Side-chain requirements for an antibody Fv directed against gacY

The site considered here, on the Rho GTPase-activating protein gacY of Dictyostelium discoideum, posed a problem of mixed chemistry. Its helices placed aliphatic side chains among lysine and arginine, while an adjoining loop offered backbone, polar groups and further charges. A binder had to cover the nonpolar surface without stripping water from polar groups that it could not satisfy.

Target sequence: APLEDVINRPDNPGEIPVLFEKGIAYLSRRGLQVEGLFRLSGANSQIKSLRQGFDQGEDVDLEDVEDVHTVAGLLKLYLRELPSPLFPFDLYSSFIEISKGEQTKPQKVESLKLLLSLLPPANKALSKHLFKFLGKVIENSSVNKMNSVNLSIVFAPNLLKDKEGNVMDAVADAQFVNQVVQLILDNINILF

Starting Fv: VH: QVQLVQSGAEVKKPGSSVKVSCKASGGTFSDYAMNWVRQAPGQGLEWIGQIIPIFGTANYNAKFQGRVTITVDKSTTTAYMELSSLRSEDTAVYFCARGPYYDYWSGYFDYWGQGTTVTVSS VL: DIQMTQSPSSLSASVGDRVTITCKASQDISSYVAWYQQKPGKAPKFLIYAASSLQSGVPDRFSGSGSGTDFTLTISSLQPEDFATYFCQQYDSYPYTFGQGTKLEIK

Predicted complex (target, then binder):
Amino acid sequence: APLEDVINRPDNPGEIPVLFEKGIAYLSRRGLQVEGLFRLSGANSQIKSLRQGFDQGEDVDLEDVEDVHTVAGLLKLYLRELPSPLFPFDLYSSFIEISKGEQTKPQKVESLKLLLSLLPPANKALSKHLFKFLGKVIENSSVNKMNSVNLSIVFAPNLLKDKEGNVMDAVADAQFVNQVVQLILDNINILF
Amino acid sequence: QVQLVQSGAEVKKPGSSVKVSCKASGGTFSDYAMNWVRQAPGQGLEWIGQIIPIFGTANYNAKFQGRVTITVDKSTTTAYMELSSLRSEDTAVYFCARGPYYDYWSGYFDYWGQGTTVTVSS
Amino acid sequence: DIQMTQSPSSLSASVGDRVTITCKASQDISSYVAWYQQKPGKAPKFLIYAASSLQSGVPDRFSGSGSGTDFTLTISSLQPEDFATYFCQQYDSYPYTFGQGTKLEIK
């Protein structure tokens, strides 16, 4: 379902999907010190089952989940399966041009600040919650081994995609997609 | 066109170590996990662990934790598996095997190396 | 660890026969099962993923089915090149585990 529709459901009291709210809360308590968070896999069948529960509007209780990688995987799966990516299709080329450009990093950060301000309200709210949480993951990277480089590799393909789906362009752009997400991760306090 | 070529057979004494190499060609080395799987004579297959080259980090079957180290050299597109404190029951054919590392729908091994026989005997 | 139990351990069949090999998981793994063929002295060859999805280049006489805990590999009409040992593998969760193998021999 589209992100805007999910946040308007009666069973979704906050400004972000309840799946994300519960997932971030769980991982804030139990995941920040876990090696390979977001990189390692949880049980695929459990991730699928949890996603289905949230999609059907069930009151899913993540406290019963023992494996933190299952909850991390749930968040990644949600982002990947959005009908329109968190960073929408019509902004894809704008994000890529920032990473391709020859501006200085401070100039690129200012361009990102403007570009992020153009996100729809639901996308902006989810982005803020996601990236503030990822900032906490980075702060704990000496233990969890997930720095901004590692997180950008994991999250970039889940956050931006080209609507046209051209395989040659996607391969050529992959480094720039990773780079722009890394730049966001390196500047969370400024951008959010 | 993907090809995984492993180092040659090894004969080792108990207590020593072995390091097996697996060179990948014909594909995108850093986009896949490299796995190590062994097969003792007349036995089934046993997953040892994996490394994801783009991250440079490994994860291991708990059975081997503390005795195995899996590494990668991205510049030569080569993965390595080193097994220490060898025992006779470590006698096996050791395979490298490539598979997707994406955490949803992943975990199967689409291309395999030819295998490296490691014999541990006095 | 998820245990994968194959049956039978071995079977004898003739060219042209239809054979079925089963694999049972110790817990629900949805459809996260792969199948491999291994000939003596060779590396395993990948056949099937997601319980039923055939890898490109695998003959369509091979098919897979199942979900939950019970899975099957079927060869609809055996060819001489199909005599081998077959393994199932779960990839629901770490550590990845294999069935003990089913040796398919010529009668």
């Amino acid at each position: 379902a589209p992100l805007e529709d999910v946040i308007n459901r009666p069973d979704n009291p906050g400004e972000i999907p309840v799946l994300f709210e519960k997932g971030i809360a769980y991982l804030s308590r139990r995941g920040l010190q876990v090696e390979g968070l977001f990189r390692l896999s949880g049980a695929n069948s459990q991730i699928k089952s949890l996603r289905q529960g949230f999609d059907q509007g069930e009151d899913v209780d993540l406290e019963d989940v023992e494996d933190v990688h299952t909850v991390a995987g749930l968040l990644k799966l949600y982002l990947r399966e959005l009908p329109s990516p968190l960073f929408p299709f019509d902004l894809y080329s704008s994000f890529i041009e920032i990473s391709k450009g020859e501006q200085t990093k401070p100039q690129k950060v200012e361009s990102l600040k403007l570009l992020l301000s153009l996100l729809p309200p639901a996308n902006k709210a989810l982005s803020k919650h996601l990236f503030k949480f990822l900032g906490k993951v980075i702060e704990n990277s000496s233990v969890n081994k997930m720095n901004s480089v590692n997180l950008s590799i994991v999250f970039a393909p889940n956050l931006l995609k080209d609507k046209e789906g051209n395989v040659m362009d996607a391969v050529a752009d992959a480094q720039f997609v990773n780079q722009v997400v890394q730049l966001i991760l390196d500047n969370i306090n400024i951008l959010f | 066109q993907v090809q995984l070529v492993q180092s040659g057979a090894e004969v080792k004494k108990p207590g020593s170590s072995v390091k097996v190499s697996c060179k990948a060609s014909g594909g995108t080395f850093s986009d896949y996990a490299m796995n190590w799987v062994r097969q003792a004579p007349g036995q089934g297959l046993e997953w040892i662990g994996q490394i994801i080259p783009i991250f440079g980090t490994a994860n291991y079957n708990a059975k081997f934790q503390g005795r195995v180290t899996i590494t990668v050299d991205k510049s030569t597109t080569t993965a390595y598996m080193e097994l220490s404190s060898l025992r006779s029951e470590d006698t096996a054919v050791y395979f490298c095997a490539r598979g997707p590392y994406y955490d949803y729908w992943s975990g199967y091994f689409d291309y395999w190396g030819q295998g490296t026989t490691v014999t541990v005997s006095s | 660890d998820i245990q994968m139990t194959q049956s039978p351990s071995s079977l004898s069949a003739s060219v042209g026969d239809r054979v079925t090999i089963t694999c049972k998981a110790s817990q629900d793994i949805s459809s996260y099962v792969a199948w491999y063929q291994q000939k003596p002295g060779k590396a395993p060859k990948f056949l099937i993923y997601a319980a039923s999805s055939l890898q490109s280049g695998v003959p369509d006489r091979f098919s897979g089915s199942g979900s939950g805990t019970d899975f099957t590999l079927t060869i609809s009409s055996l060819q001489p090149e199909d005599f081998a040992t077959y393994f199932c593998q779960q990839y629901d969760s770490y550590p990845y585990t294999f069935g003990q193998g089913t040796k398919l021999e010529i009668k």

All structures and effects on binding described below were computed by a predictive model, and none was measured at the bench. Residues were numbered sequentially along each chain, not by an antibody convention. Binder residues are marked VH or VL, and each variant was compared with the baseline, the best design at that point.

At the start, VH Ile54 and Phe55 in CDR-H2 lay against the target helix bearing Ile153. In CDR-H3, VH Asp103 formed a salt bridge with target Lys76, while CDR-L1 and CDR-L3 met the target between Ser41 and Ser45.

(1) The first variant combined VH Asn59 to Trp in CDR-H2 with VH Tyr104 to Phe in CDR-H3. The asparagine had only grazed target Leu40, whereas the tyrosine had rested on target Ile47 and Leu77. The pair was expected to hurt binding severely and was discarded. The Fv could no longer be placed with confidence, so no new contacts could be assigned. A bulky indole may have been hard to fit beside the target loop, but its effect could not be separated from the loss of the tyrosine hydroxyl.

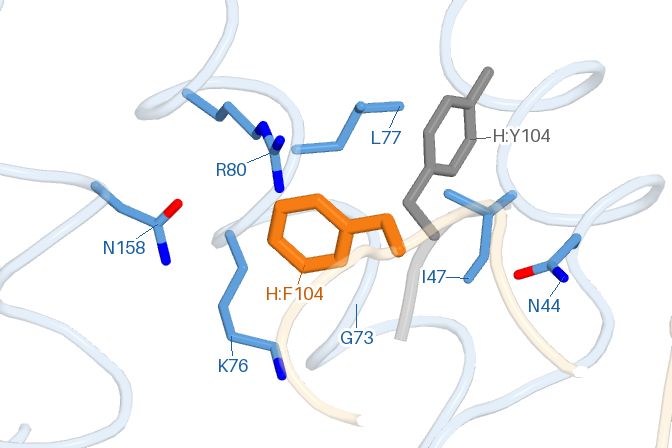
VH Tyr104 to Phe, with the old side chain in gray, the new one in orange and target residues, including Ile47, Lys76, Leu77 and Arg80, in blue. Only one of the repeated predictions is pictured each time, with dashes for its possible hydrogen bonds; the discussion ignores those that don't recur across predictions.

(2) VH Tyr104 to Phe was next paired with VL Tyr94 to Trp in CDR-L3. The VH tyrosine had contacted target Ile47 and Leu77, and the VL tyrosine target Ser41. This variant was expected to hurt, and the starting design remained the baseline. The Fv adopted a different pose, in which both new rings lay against target Ser41. Trading an aliphatic patch for a small polar residue probably suited phenylalanine poorly, although either substitution could have caused the move.

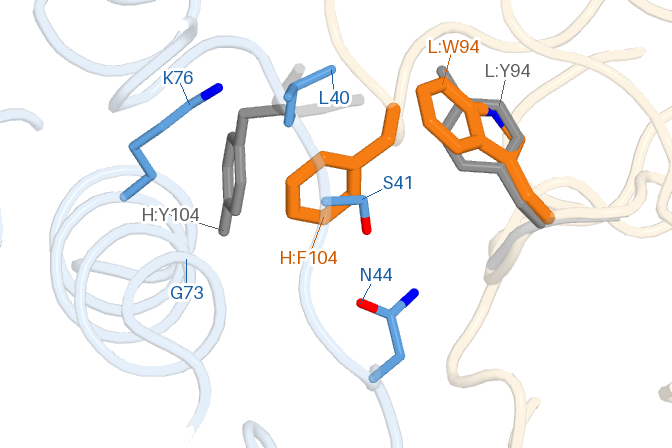
VH Tyr104 to Phe and VL Tyr94 to Trp near target Leu40, Ser41 and Asn44, with the old binder laid onto the new pose.

(3) Neighbouring CDR-H3 residues were changed together, VH Tyr104 to Trp and VH Trp105 to Gln. The former had touched target Ile47 and Leu77, while the latter had no persistent partner. The substitutions were expected to help slightly, and both entered the baseline. VH Trp104 lay against target Leu77 and Arg80, and VH Gln105 still made no lasting contact. A broad ring plausibly suited a surface formed by leucine and the long arginine side chain, though replacing an unengaged tryptophan with a polar residue may also have contributed.

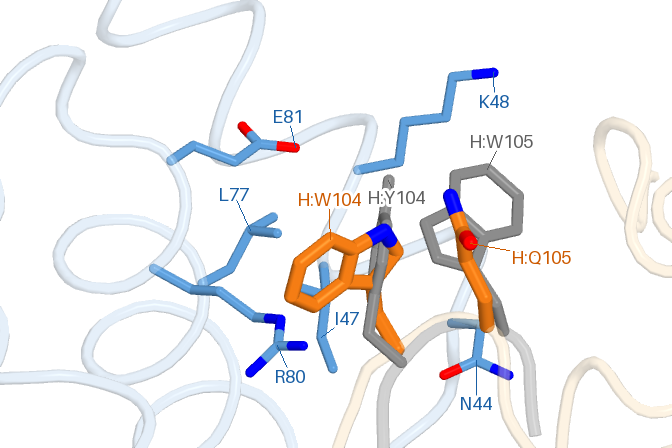
VH Tyr104 to Trp and VH Trp105 to Gln, with target Ile47, Leu77 and Arg80 among the residues drawn.

(4) This variant carried VH Asp31 to Tyr in CDR-H1 and VH Gln105 to Glu. Neither outgoing residue had engaged the target consistently. Together they were expected to help, and both were carried forward. VH Tyr31 reached target Ala174, VH Glu105 had no regular partner, and a hydrogen bond between VL Ser30 and target Lys48 was lost. The longer, aromatic side chain may have usefully extended the interface, but a longer-range attraction between the glutamate and the basic residues of the site was also possible.

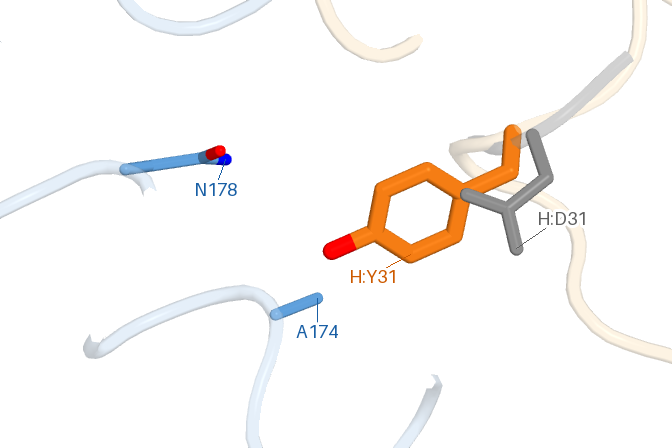
VH Asp31 to Tyr beside target Ala174 and Asn178.

(5) VL Tyr91 to Asn altered a CDR-L3 residue whose backbone had hydrogen-bonded to target Asn44. Predicted binding was essentially unchanged, and the tyrosine stayed. Asparagine preserved the bond, as was reasonable for an interaction made by the main chain. Elsewhere, VH Asp103 gained hydrogen bonds to target Ser41 and Asn44, but these brought no evident net benefit.

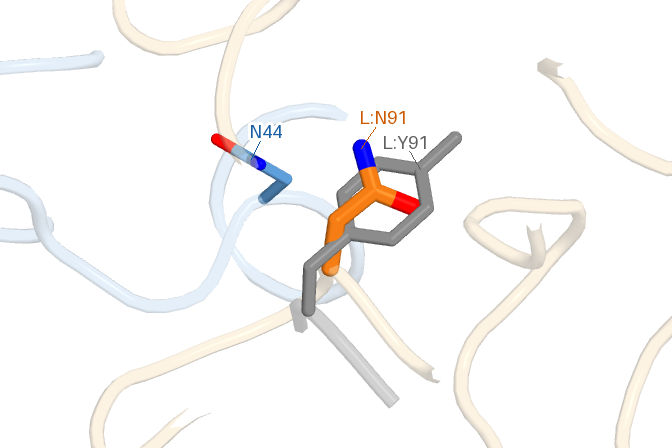
VL Tyr91 to Asn beside target Asn44.

(6) VH Thr57 to Glu in CDR-H2 was introduced with VH Trp104 to Phe. The threonine had hydrogen-bonded to target Arg39, and the tryptophan in this baseline had rested on target Leu77. The combination was expected to help and became the baseline. VH Phe104 lay against target Lys76, Leu77 and Arg80, while VH Glu57 ran alongside target Arg39, close to the like charge of target Glu35. The smaller ring may have fitted better among the leucine and the hydrocarbon stems of the basic residues. Neither substitution was isolated, but the result suggested that the earlier setbacks with VH Phe104 depended on the accompanying substitutions or the surrounding sequence.

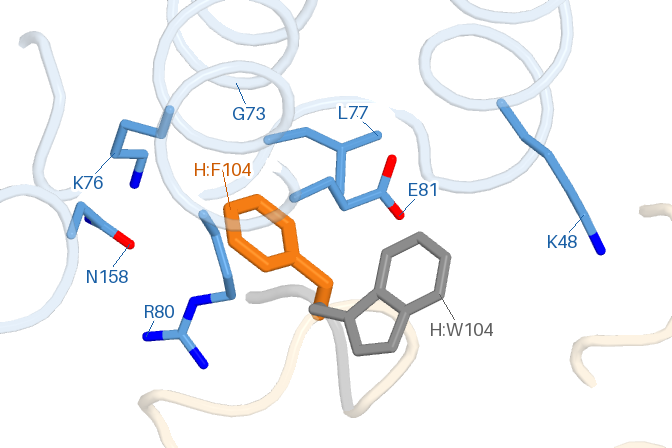
VH Trp104 to Phe among target residues including Gly73, Lys76, Leu77 and Arg80.

(7) VH Glu105 to Phe was combined with VL Leu54 to Arg in CDR-L2. The glutamate had made only glancing contact with target Asn44, and the leucine had no stable contact. These substitutions were expected to hurt, so neither was kept. VH Phe105 did cover target Asn44, Ile47 and Leu77, and VH Glu57 gained a salt bridge to target Arg39. However, VH Tyr101 lost its hydrogen bond to the backbone of that arginine, VH Asn59 left target Leu40, and VL Tyr32 left target Ser45. The new packing appeared to have come at the expense of the hold on this stretch of the target.

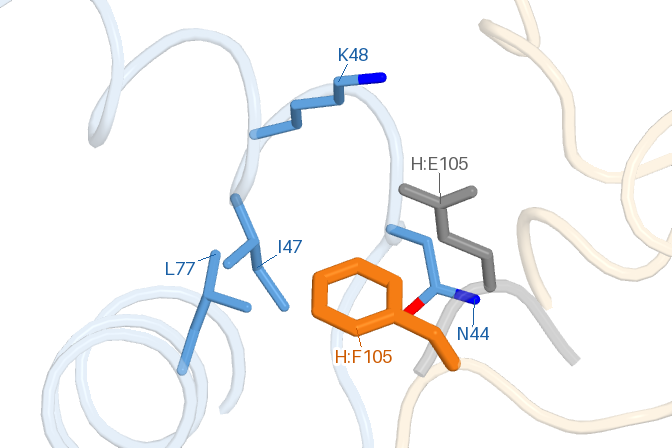
VH Glu105 to Phe near target Asn44, Ile47, Lys48 and Leu77.

(8) VL Leu54 to Arg was then made alone, at a position that had lain outside the interface. It was expected neither to help nor to hurt, and the baseline stood. The arginine found no lasting partner, although VH Phe104 picked up a contact with target Asn158. This neutrality pointed to VH Phe105 as the likelier cause of the preceding loss.

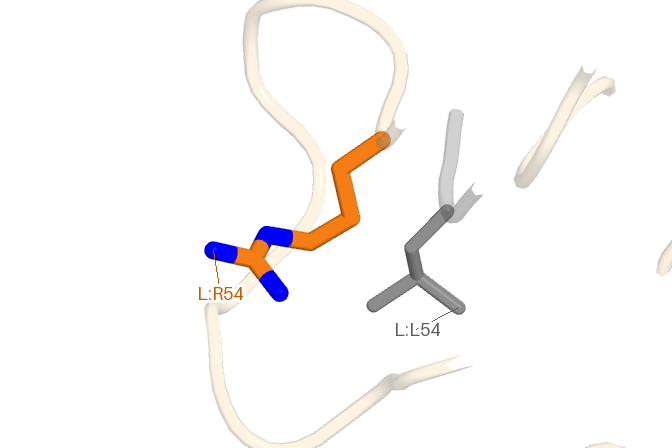
VL Leu54 to Arg, with no target residue close enough to be drawn.

(9) VH Asn35 to His replaced a CDR-H1 residue with no sustained target contact. No appreciable change in binding was predicted, and the asparagine was retained. Histidine likewise did not engage the target, which probably explained the indifference, and a new hydrogen bond from the backbone of VH Ser106 to target Asn44 made no apparent difference.

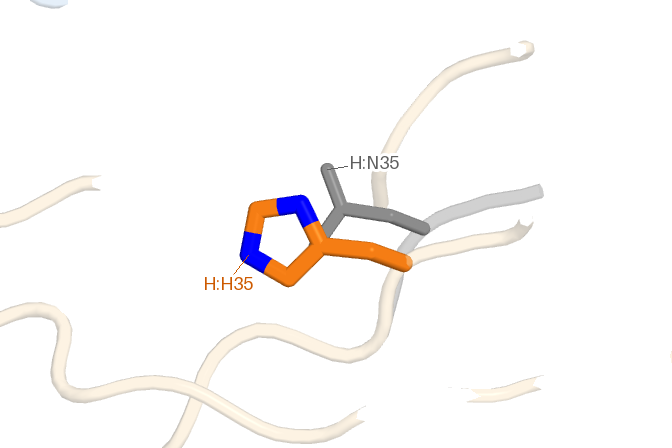
VH Asn35 to His, with no target residue within drawing distance.

(10) VH Glu105 to Phe was examined by itself, again removing a marginal contact with target Asn44. It was expected to hurt greatly and was rejected. The pose shifted, with the new ring on target Leu77 and VH Tyr31 and Tyr32 reaching target Gln175 and Val171, respectively. Meanwhile, VH Glu57 and Asn59 parted from target Arg39 and Leu40. A second aromatic residue beside VH Phe104 may have competed for the same patch and drawn CDR-H2 away from the target loop, and the lost negative charge may also have mattered.

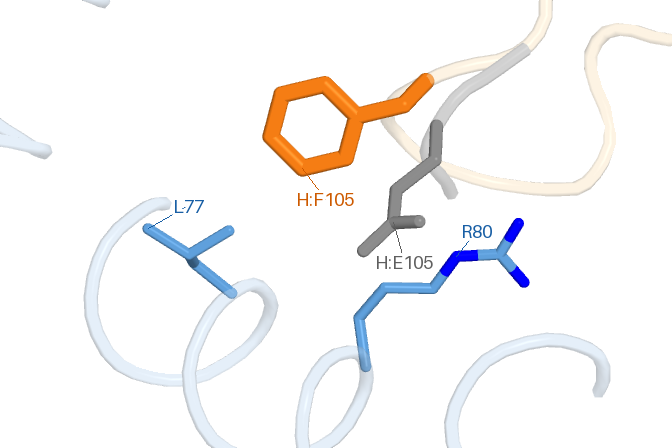
VH Glu105 to Phe near target Leu77 and Arg80, with the old binder superimposed on the new pose.

(11) VL Tyr91 to Thr revisited the residue whose main chain had bonded to target Asn44. Expected to help slightly, the threonine was taken into the baseline. The same backbone hydrogen bond persisted, as it had with asparagine, so the contacts did not explain the small advantage.

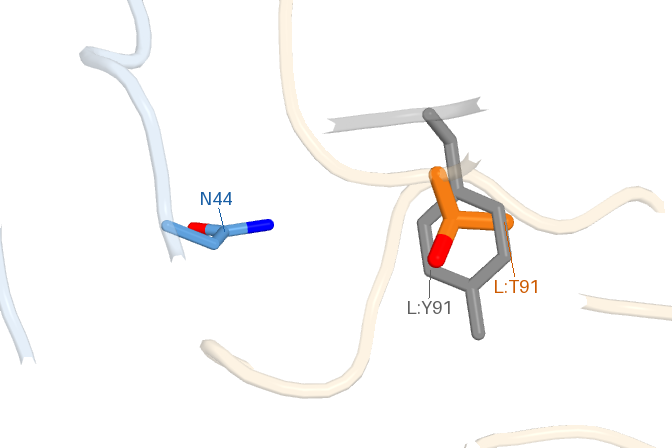
VL Tyr91 to Thr beside target Asn44.

(12) VH Phe55 to Asp, VL Asp92 to Thr and VL Ser93 to Arg were made together. The phenylalanine had nestled among target Arg39, Asn150, Ile153 and Val154. The aspartate had hydrogen-bonded to the backbone of target Asn44 and Ser45 and to the Ser45 side chain, while VL Ser93 had touched target Ala43. This set was expected to hurt severely and was not adopted. No reliable binding arrangement emerged. Placing a carboxylate on a nonpolar patch, disturbing a hydrogen-bond network and crowding a close contact with arginine were all plausible causes, and none could be singled out.

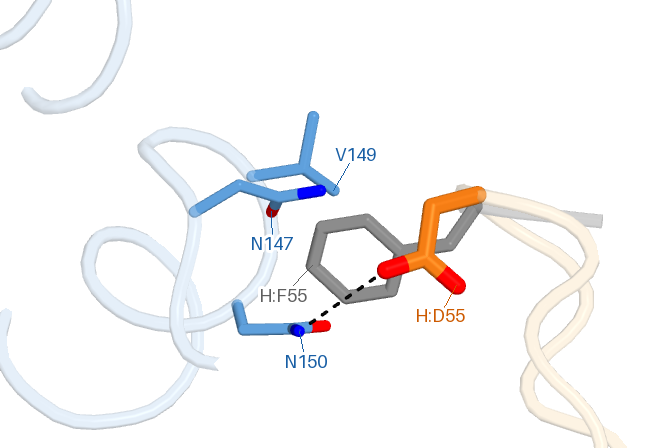
VH Phe55 to Asp near target Asn147, Val149 and Asn150, with the old binder laid onto the new pose.

(13) VH Phe104 to Thr was accompanied by VH Tyr108 to Pro, also in CDR-H3. The phenylalanine had covered target Gly73, Lys76, Leu77 and Arg80, whereas the tyrosine had no consistent contact. The variant was expected to hurt, leaving the baseline in place. VH Thr104 merely brushed target Arg80. Despite some new contacts nearby, VH Tyr101 lost its bond to the backbone of target Arg39, and VH Tyr102 left target Pro157. Threonine was probably too small to replace the ring, and proline may also have altered the shape of the loop.

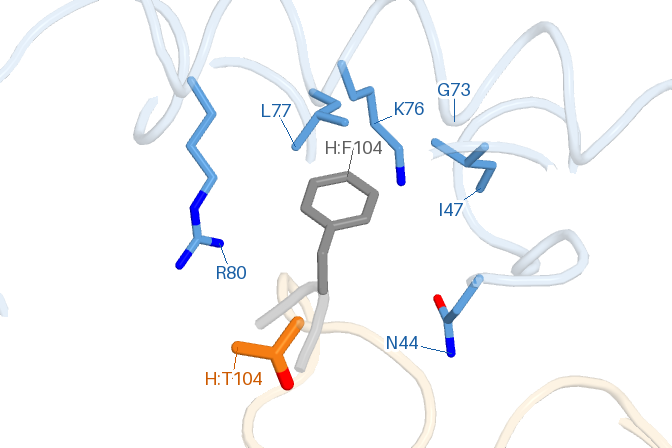
VH Phe104 to Thr among target residues including Gly73, Lys76, Leu77 and Arg80.

(14) VH Glu105 to Trp restored the original residue where glutamate had no enduring target contact. This reversion was expected to hurt by a wide margin, and glutamate was kept. In a different pose, the tryptophan hydrogen-bonded to target Asn44 and lay against target Ile47, Leu77 and Arg80. As with phenylalanine, a large ring here seemed to gain local contacts at the cost of a better overall arrangement.

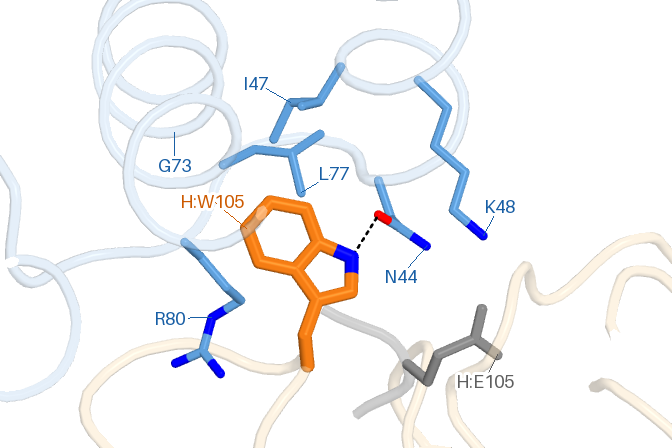
VH Glu105 to Trp with target residues including Asn44, Ile47, Leu77 and Arg80.

The best design was therefore variant 11, which was predicted to bind far better than the starting Fv. It carried VH Asp31 to Tyr, VH Thr57 to Glu, VH Tyr104 to Phe, VH Trp105 to Glu and VL Tyr91 to Thr, and its interface was modelled with confidence.

Final Fv: VH: QVQLVQSGAEVKKPGSSVKVSCKASGGTFSYYAMNWVRQAPGQGLEWIGQIIPIFGEANYNAKFQGRVTITVDKSTTTAYMELSSLRSEDTAVYFCARGPYYDFESGYFDYWGQGTTVTVSS VL: DIQMTQSPSSLSASVGDRVTITCKASQDISSYVAWYQQKPGKAPKFLIYAASSLQSGVPDRFSGSGSGTDFTLTISSLQPEDFATYFCQQTDSYPYTFGQGTKLEIK

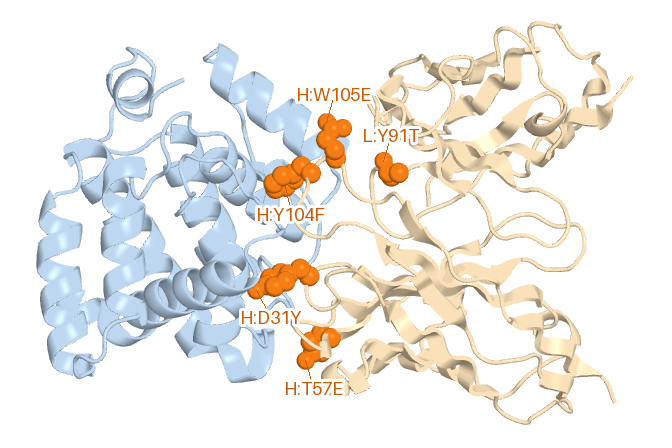
The whole final complex, with the target in pale blue, the binder in pale orange and side chains that differ from the start as orange spheres.

Taken together, the predictions favored aromatic side chains on separate helical patches: VH Phe55 against target Ile153 and Val154, and VH Phe104 against target Gly73, Lys76, Leu77 and Arg80. VH Tyr31, which finally hydrogen-bonded to target Asn178, and VH Glu57, beside target Arg39, also belonged to favored variants, although neither was tested alone. The target stretch from Arg39 to Ser45 was held by hydrogen bonds from VH Tyr101, VL Asp92 and the backbone of VL position 91, where threonine was slightly preferred.

At VH position 105, the predictions favored a polar residue, glutamate in the best design, that stayed largely clear of the target. An aromatic ring there was the clearest thing to avoid. Combined substitutions gave weaker grounds for avoiding a small residue at VH 104, tryptophan at VH 59 or VL 94, and the joint replacement of VH Phe55, VL Asp92 and VL Ser93. In general, the models favored keeping the target loop and helices engaged together over adding contacts at any one residue.